# Mutating a nanobody against a bacterial cupin domain

The target is a bacterial cupin type-2 domain-containing protein: MHVINCADIEGVLIPKPYERLVKVIMAPDTQEDVEDISITMGIIAPHSRNDLHTHEDGVEVLYIATGYGKAVVGDTVYDLKANHLIIAPKGMPHQQINESAETMRMLAIWTPAVSGEEVIERARKAAQVK

The starting binder is a nanobody (VHH): QVQLQESGGGLVQAGGSLRLSCVASGRLSDDYVMVWFRQAPGKERKFVAAIADGQTVYAESVKGRFTISRDNAKNTVHLQMNSLKPEDTAVYYCHSSHIRTKDKYWGKGTQVTVSS

Modelled complex:
């Protein structure tokens, strides 16, 4: 399939206190003929956040579709709102914080690609801790 | 206004340990992201470890050897550095960013030298 409705994709719910949903939209193990990139969607609940984290092996680029708040990237905190794009190079710590009353929906592009199974495993581990 | 002061650096042999401390002059709260960076001579400053809202993250090169911790009652952040390698030689900087105001503050740095 070459047209994906992201709303139809099941995700892994990470519960309170920092509720969010992680979806694998496209990855080499989920999409035939695509090996170079992966696409995930993060949906951060109102007034929630994800974890401060790094990616040693690649770049993550995140497009903000809804919501507003803050992005921590490296040594700087940025105001974040819809239509913003976040660039997180290899090894750079980053975090998104949703200060809005709506969901913060983010489309994340990863290169080199990460497997969908690996993304799901990480999300399930986050859901089990605290 | 927050001022940061690092301490605990020094000379140590490979395999040894050091504990760095960063003391803030103003009150630290969970609204601050506290980060350790390091800078080797002639190199760019690199991320080492961060603590935000009780969660920690580490650069791959220090995972399993370094531990960041935070004592809000003492306005202090620590970096416990174990199994030190010559590659860990650098000036270590404490950094804070306030999530709401976006203000950021740097310490003056503390030298860590690891001899082989």
């Amino acid at each position: 399939m070459h047209v994906i409705n992201c709303a139809d994709i099941e995700g892994v719910l990470i519960p309170k206190p920092y509720e969010r949903l992680v979806k694998v939209i496209m990855a080499p193990d989920t999409q035939e003929d695509v090996e170079d990139i992966s696409i995930t969607m993060g949906i951060i609940a109102p007034h929630s956040r994800n974890d401060l984290h790094t990616h040693e092996d690649g770049v993550e680029v995140l497009y903000i579709a809804t919501g507003y708040g803050k992005a921590v990237v490296g040594d700087t905190v940025y105001d974040l709102k819809a239509n913003h794009l976040i660039i997180a190079p290899k090894g750079m710590p980053h975090q998104q914080i949703n200060e809005s009353a709506e969901t913060m929906r983010m489309l994340a592009i990863w290169t080199p690609a990460v497997s969908g199974e690996e993304v799901i495993e990480r999300a399930r581990k986050a859901a089990q801790v605290k | 206004q927050v001022q940061l002061q690092e301490s605990g650096g020094g000379l140590v042999q490979a395999g040894g340990s050091l504990r760095l401390s960063c003391v803030a002059s103003g009150r630290l709260s969970d609204d601050y992201v506290m980060v350790w960076f390091r800078q080797a001579p002639g190199k760019e400053r690199k991320f080492v470890a961060a603590i935000a809202d009780g969660q920690t993250v580490y650069a791959e090169s220090v995972k399993g050897r370094f531990t960041i911790s935070r004592d809000n009652a003492k306005n202090t952040v620590h970096l416990q550095m174990n199994s030190l390698k010559p590659e860990d030689t650098a000036v270590y900087y404490c950094h804070s960013s306030h999530i709401r105001t976006k203000d950021k503050y740097w310490g003056k740095g503390t030298q860590v030298t690891v001899s082989s």

The target site combines strands and loops. The strands present Lys70, Val72, Thr76 to Asp79, Gln95 and Ile97, while the loops supply Tyr18, Arg49 to Thr54, Glu56, Gly74, Asp75, Gly91 and Pro93. The nanobody faces this mix of charged, polar and hydrophobic groups with its CDR loops and part of its framework. Residues are numbered sequentially along each chain, without an antibody numbering scheme.

All structures and binding outcomes here come from computation, not from measurements at the bench.

## 1. Threonine in place of Lys102

With threonine in place of the binder's Lys102, in CDR3, predicted affinity comes out far behind that of the starting design. The lysine lies against the target's Lys70, Val77, Tyr78 and Asp79, forming a salt bridge with the last. The variant cannot be placed reliably on the target, but short, neutral threonine probably lacks both the reach and the charge for this role.

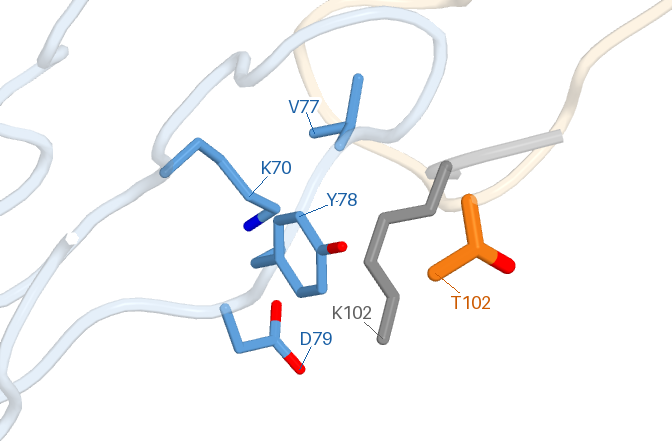
Threonine in place of Lys102, laid onto the earlier design's pose, with the old side chain gray, the new one orange and the target's Lys70, Val77, Tyr78 and Asp79 blue. The close-ups each come from a single predicted structure, whose polar contacts are dashed; some don't hold up in repeat predictions, and the text doesn't count them.

## 2. Aspartate at 55 and 97, histidine at 58

This design puts aspartate in place of Gln55 and histidine in place of Tyr58, both in CDR2, and aspartate in place of Ser97 in CDR3. Against the best design so far, still the starting one, it is predicted to bind more weakly.

Gln55 rests on the target's Asp51, Tyr58 grazes its Thr54, and Ser97 lies at the edge of its Asp75 and Val77. No dependable pose emerges. Both new aspartates may be repelled by acidic target neighbors, though no single mutation can be blamed.

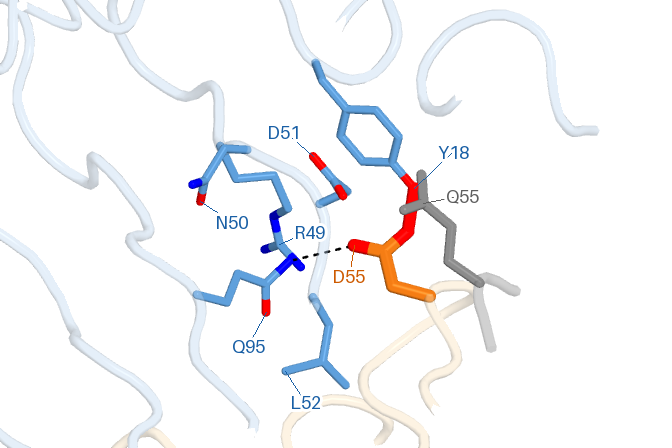
Aspartate in place of Gln55, with the target's Tyr18, Arg49, Asp51 and Leu52 among the residues shown.

## 3. Isoleucine at 33, valine at 50

With isoleucine in place of Val33 in CDR1 and valine in place of Ala50 in CDR2, the binder is expected to hold the target less tightly than the best design so far. Both original residues only brush the target's Leu52, and Val33 also brushes Val72. Larger hydrophobic groups could fill space here or crowd it, and without a trustworthy pose the contacts cannot explain the loss.

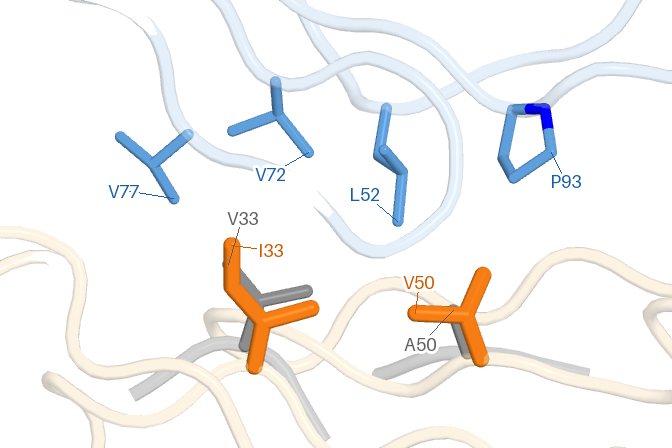
Isoleucine in place of Val33 and valine in place of Ala50, near the target's Leu52, Val72, Val77 and Pro93.

## 4. Arginine in place of Ile99

Arginine in place of Ile99, in CDR3, leaves computed affinity behind that of the best design so far. Isoleucine sits against the target's Lys70 and Ile97. The variant's position is uncertain, but a long, positive side chain plausibly suits neither a lysine neighbor nor a hydrophobic one.

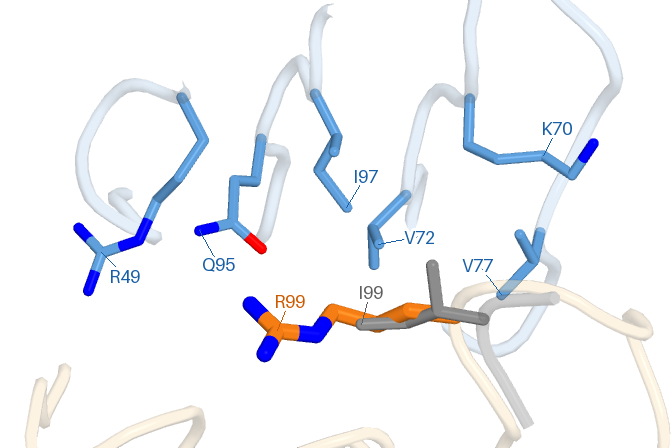
Arginine in place of Ile99, with target residues including Arg49, Lys70 and Ile97.

## 5. Tyrosine at 57, phenylalanine at 58, lysine at 100

Here CDR2 takes tyrosine in place of Val57 and phenylalanine in place of Tyr58, while CDR3 takes lysine in place of Arg100. Compared with the best design so far, modelled binding is much weaker.

Val57 nestles against the target's Leu52 and His53, whereas Tyr58 and Arg100 only skim its Thr54 and Lys70, respectively. A ring at 57 may be too bulky, but there is no reliable pose to check, and the mutations' effects cannot be separated.

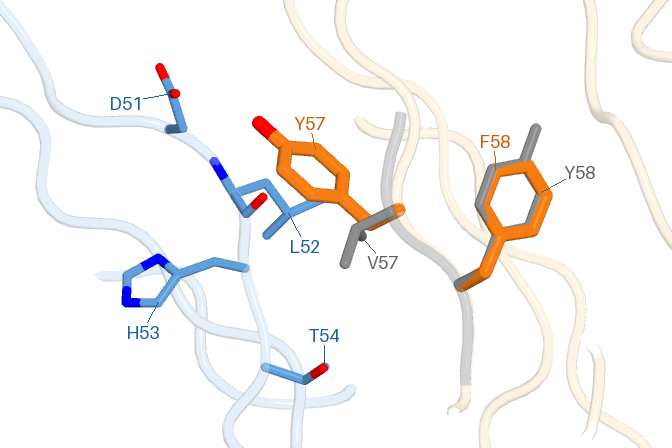
Tyrosine in place of Val57 and phenylalanine in place of Tyr58, laid onto the earlier design's pose beside the target's Asp51, Leu52, His53 and Thr54.

## 6. Arginine in place of Lys104

The binder with arginine in place of Lys104, in CDR3, is expected to bind far less tightly than the best design so far. Lysine forms a salt bridge with the target's Asp75 and a hydrogen bond with Thr76. Arginine keeps the charge, yet yields no convincing pose. Its broad, flat tip may not fit where lysine's compact amino group does.

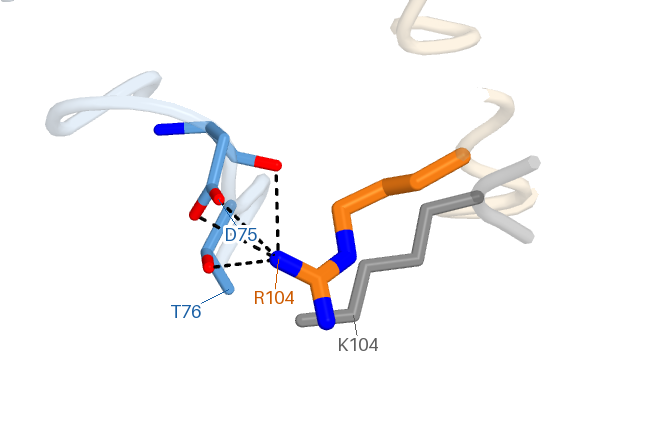
Arginine in place of Lys104, beside the target's Asp75 and Thr76.

## 7. Isoleucine in place of Asp53

With isoleucine in place of Asp53, in CDR2, predicted affinity falls well behind that of the best design so far. Aspartate rests on and hydrogen-bonds to the target's Tyr18, and forms a salt bridge with Arg49. The variant has no settled pose, but an isoleucine side chain can make neither polar interaction, which likely explains the drop.

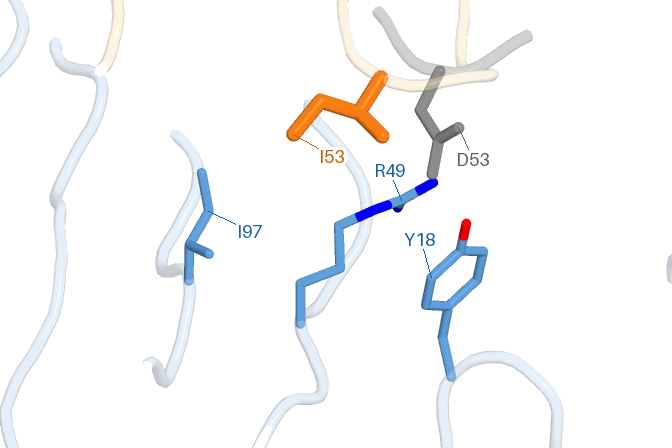
Isoleucine in place of Asp53, with the target's Tyr18, Arg49 and Ile97.

## 8. Threonine in place of Val33

Threonine in place of Val33 is predicted to weaken binding relative to the best design so far. It resembles valine in shape but brings a hydroxyl toward the target's hydrophobic Leu52 and Val72. That mismatch is a possible cause, although the variant's placement is unresolved.

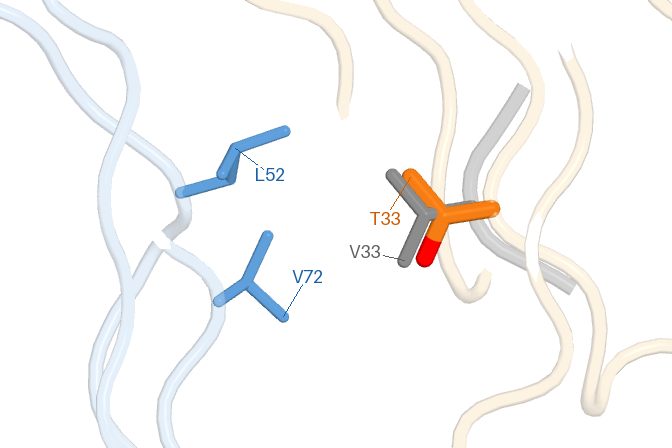
Threonine in place of Val33, near the target's Leu52 and Val72.

## 9. Tryptophan in place of Tyr58

With tryptophan in place of Tyr58, the binder is expected to bind less well than the best design so far, which remains the starting sequence. Tyrosine has only a glancing contact with the target's Thr54 and the variant gives no firm pose, so the contacts offer no explanation.

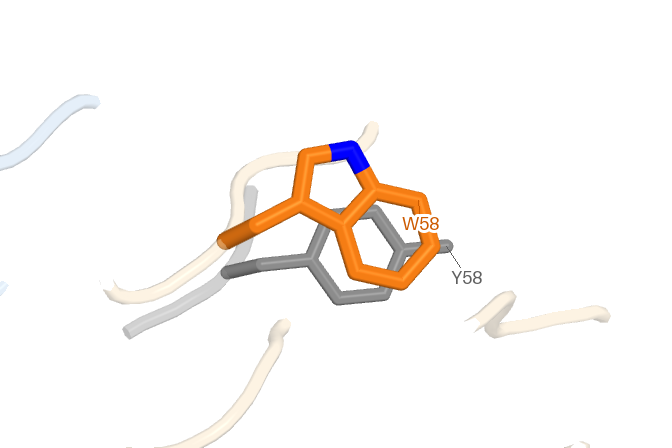
Tryptophan in place of Tyr58, with no target residue close enough to be drawn.

## 10. Threonine in place of Gly54

Threonine in place of the binder's Gly54, in CDR2, moves predicted affinity ahead of the best design so far, and the mutation is kept. Glycine has no consistent target contact, while threonine lightly touches the target's Tyr18. Elsewhere, the binder's Ala52 settles against the target's Leu52, and Ile99 loses contact with Lys70. The direct contact is so light that the benefit may come partly from a stiffer or shifted loop.

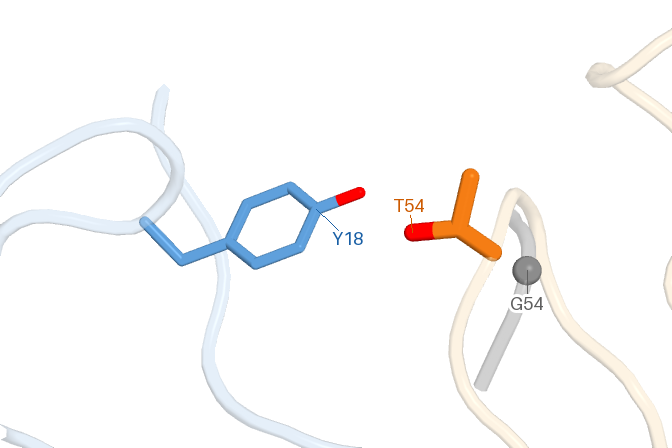
Threonine in place of Gly54, beside the target's Tyr18.

## 11. Asparagine in place of Gln55

Adding asparagine in place of Gln55 gives much tighter predicted binding than the best design so far, so it too is carried forward.

In the preceding design, glutamine lies against the target's Tyr18 and Asp51 and hydrogen-bonds to Asp51. Asparagine stays against Asp51 but bonds instead to the backbone of the target's Leu52. The binder's Thr54 now presses on Tyr18 and Arg49 and hydrogen-bonds to the target's Gln95. The shorter amide seems to seat the loop more closely, without the negative charge that aspartate brought in design 2.

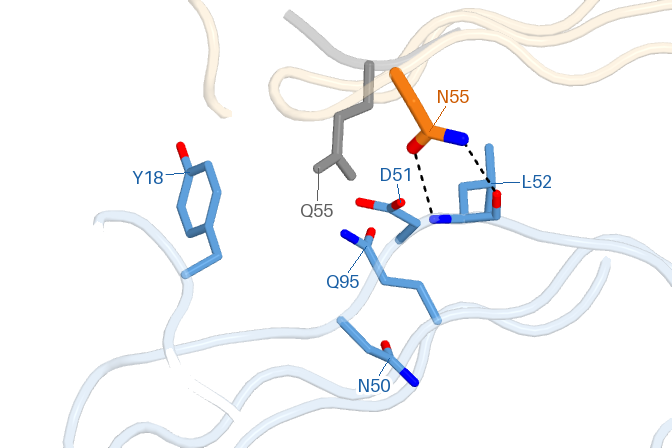
Asparagine in place of Gln55, with the target's Tyr18, Asn50, Asp51, Leu52 and Gln95.

## 12. Isoleucine at 33, leucine at 97

With isoleucine in place of Val33 and leucine in place of Ser97, the binder is expected to bind more tightly than the best design so far. Both mutations are kept.

Marginal contacts become firm ones: Ile33 meets the target's Val72, and Leu97 covers its Asp75, Thr76 and Val77. The binder's Thr54 loses its hydrogen bond to Gln95, while an unfavorable approach between the binder's Arg100 and the target's Arg49 disappears. Fuller packing is a likely reason for the gain, but neither mutation is tested alone. Ile33 also appeared in design 3, so its partner mutation or background evidently matters.

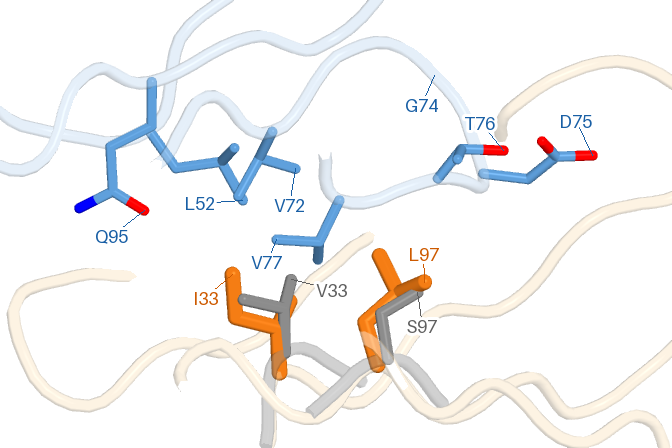
Leucine in place of Ser97 and isoleucine in place of Val33, with target residues including Val72, Asp75, Thr76 and Val77.

## 13. Threonine in place of Ile99

With threonine in place of Ile99, computed affinity comes out about even with the best design so far, and isoleucine stays. Both residues lie against the target's Ile97. Taken with the arginine result, this suggests that a compact, uncharged, branched side chain is enough here.

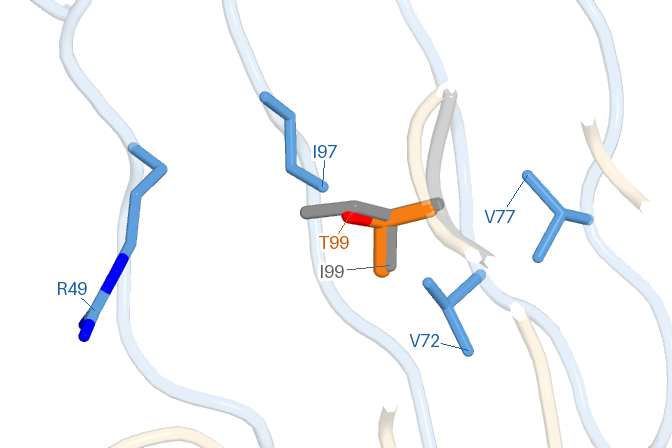
Threonine in place of Ile99, with the target's Arg49, Val72, Val77 and Ile97.

## 14. Glutamate at 53, leucine at 95, serine at 100

This design has glutamate in place of Asp53 and, in CDR3, leucine in place of His95 and serine in place of Arg100. It is predicted to bind more tightly than the best design so far, and all three are retained.

Glutamate preserves the bonds to the target's Tyr18 and Arg49 and restores packing on Tyr18. Leu95 stays against the target's Asp75 but gives up histidine's hydrogen bond to its backbone. Ser100, like arginine, only grazes Lys70.

Elsewhere, the binder's Asp31 gains a salt bridge with Arg49, its Thr54 bonds to Gln95 again, and Ile99 returns to Lys70, while Leu97 leaves Thr76. Removing a positive charge near the target's basic residues may help, but the credit belongs to the set.

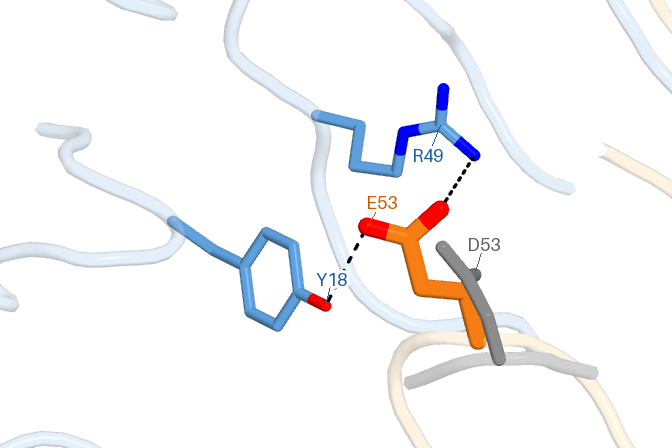
Glutamate in place of Asp53, beside the target's Tyr18 and Arg49.

## 15. Histidine at 57, glutamine at 100

With histidine in place of Val57 and glutamine in place of Ser100, the binder is expected to bind less tightly than the best design so far. Neither is kept.

Histidine retains valine's contacts with the target's Leu52 and His53, and adds packing and hydrogen bonding to the target's Thr54. Gln100 merely skirts its Lys70 and Glu99, and Ile33 gains contact with Leu52. However, the binder loses Asp31's salt bridge with Arg49, Ala52's contact with Leu52, and Lys104's hydrogen bond to the Asp75 backbone. These losses may outweigh the local gains, though either mutation could be responsible.

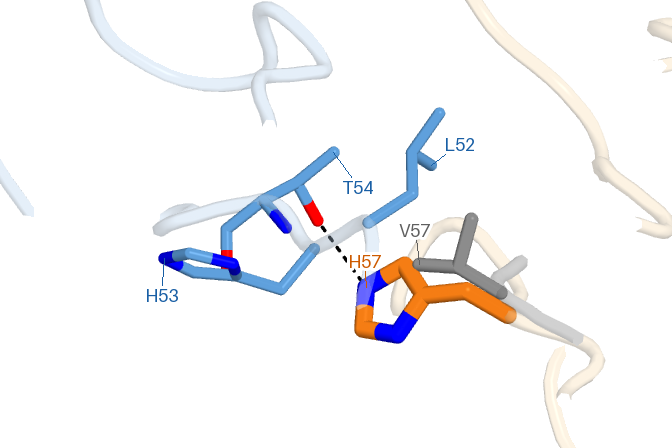
Histidine in place of Val57, with the target's Leu52, His53 and Thr54.

## The resulting binder

The best overall is design 14: QVQLQESGGGLVQAGGSLRLSCVASGRLSDDYIMVWFRQAPGKERKFVAAIAETNTVYAESVKGRFTISRDNAKNTVHLQMNSLKPEDTAVYYCLSLHISTKDKYWGKGTQVTVSS

It carries Ile33, Glu53, Thr54, Asn55, Leu95, Leu97 and Ser100. Its interface is modelled with confidence, and its predicted binding is far stronger than that of the starting design.

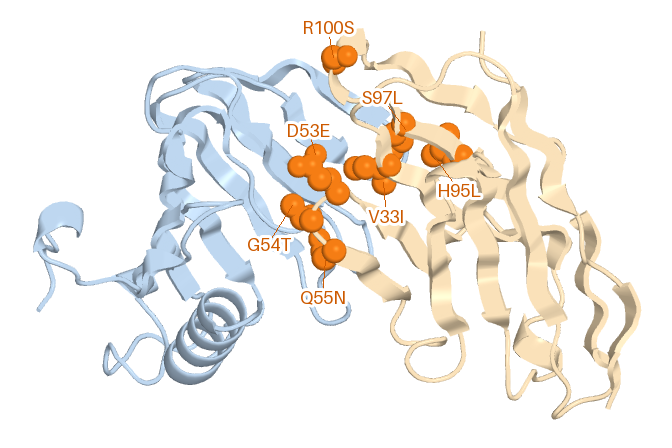
The final complex, with the target pale blue, the binder pale orange and the side chains that differ from the start as orange spheres.

## What this target wants from a binder

In CDR2, the predictions favor an acidic residue at 53 for the target's Tyr18 and Arg49, threonine at 54, and a short, neutral amide at 55 that reaches the backbone of the target's Leu52. In CDR3, they favor lysine at 102 and 104, paired with the target's Asp79 and Asp75, and a compact, uncharged residue at 99 against its Ile97.

Hydrophobic binder residues complete the modelled interface. Ile33 and Leu97, favored as a pair, cover the target's Val72 and Val77, and Val57 meets its Leu52 and His53. Leu95 and the framework's Phe37 and Trp106 surround the target's Asp75, while Phe47 rests on its Thr54 and Pro93.

The predictions argue against removing the charge at 53 or 102, arginine at 99 or 104, threonine at 33 and tryptophan at 58. Rings at 57 and aspartates at 55 and 97 also look unpromising, though they were tried only alongside other mutations.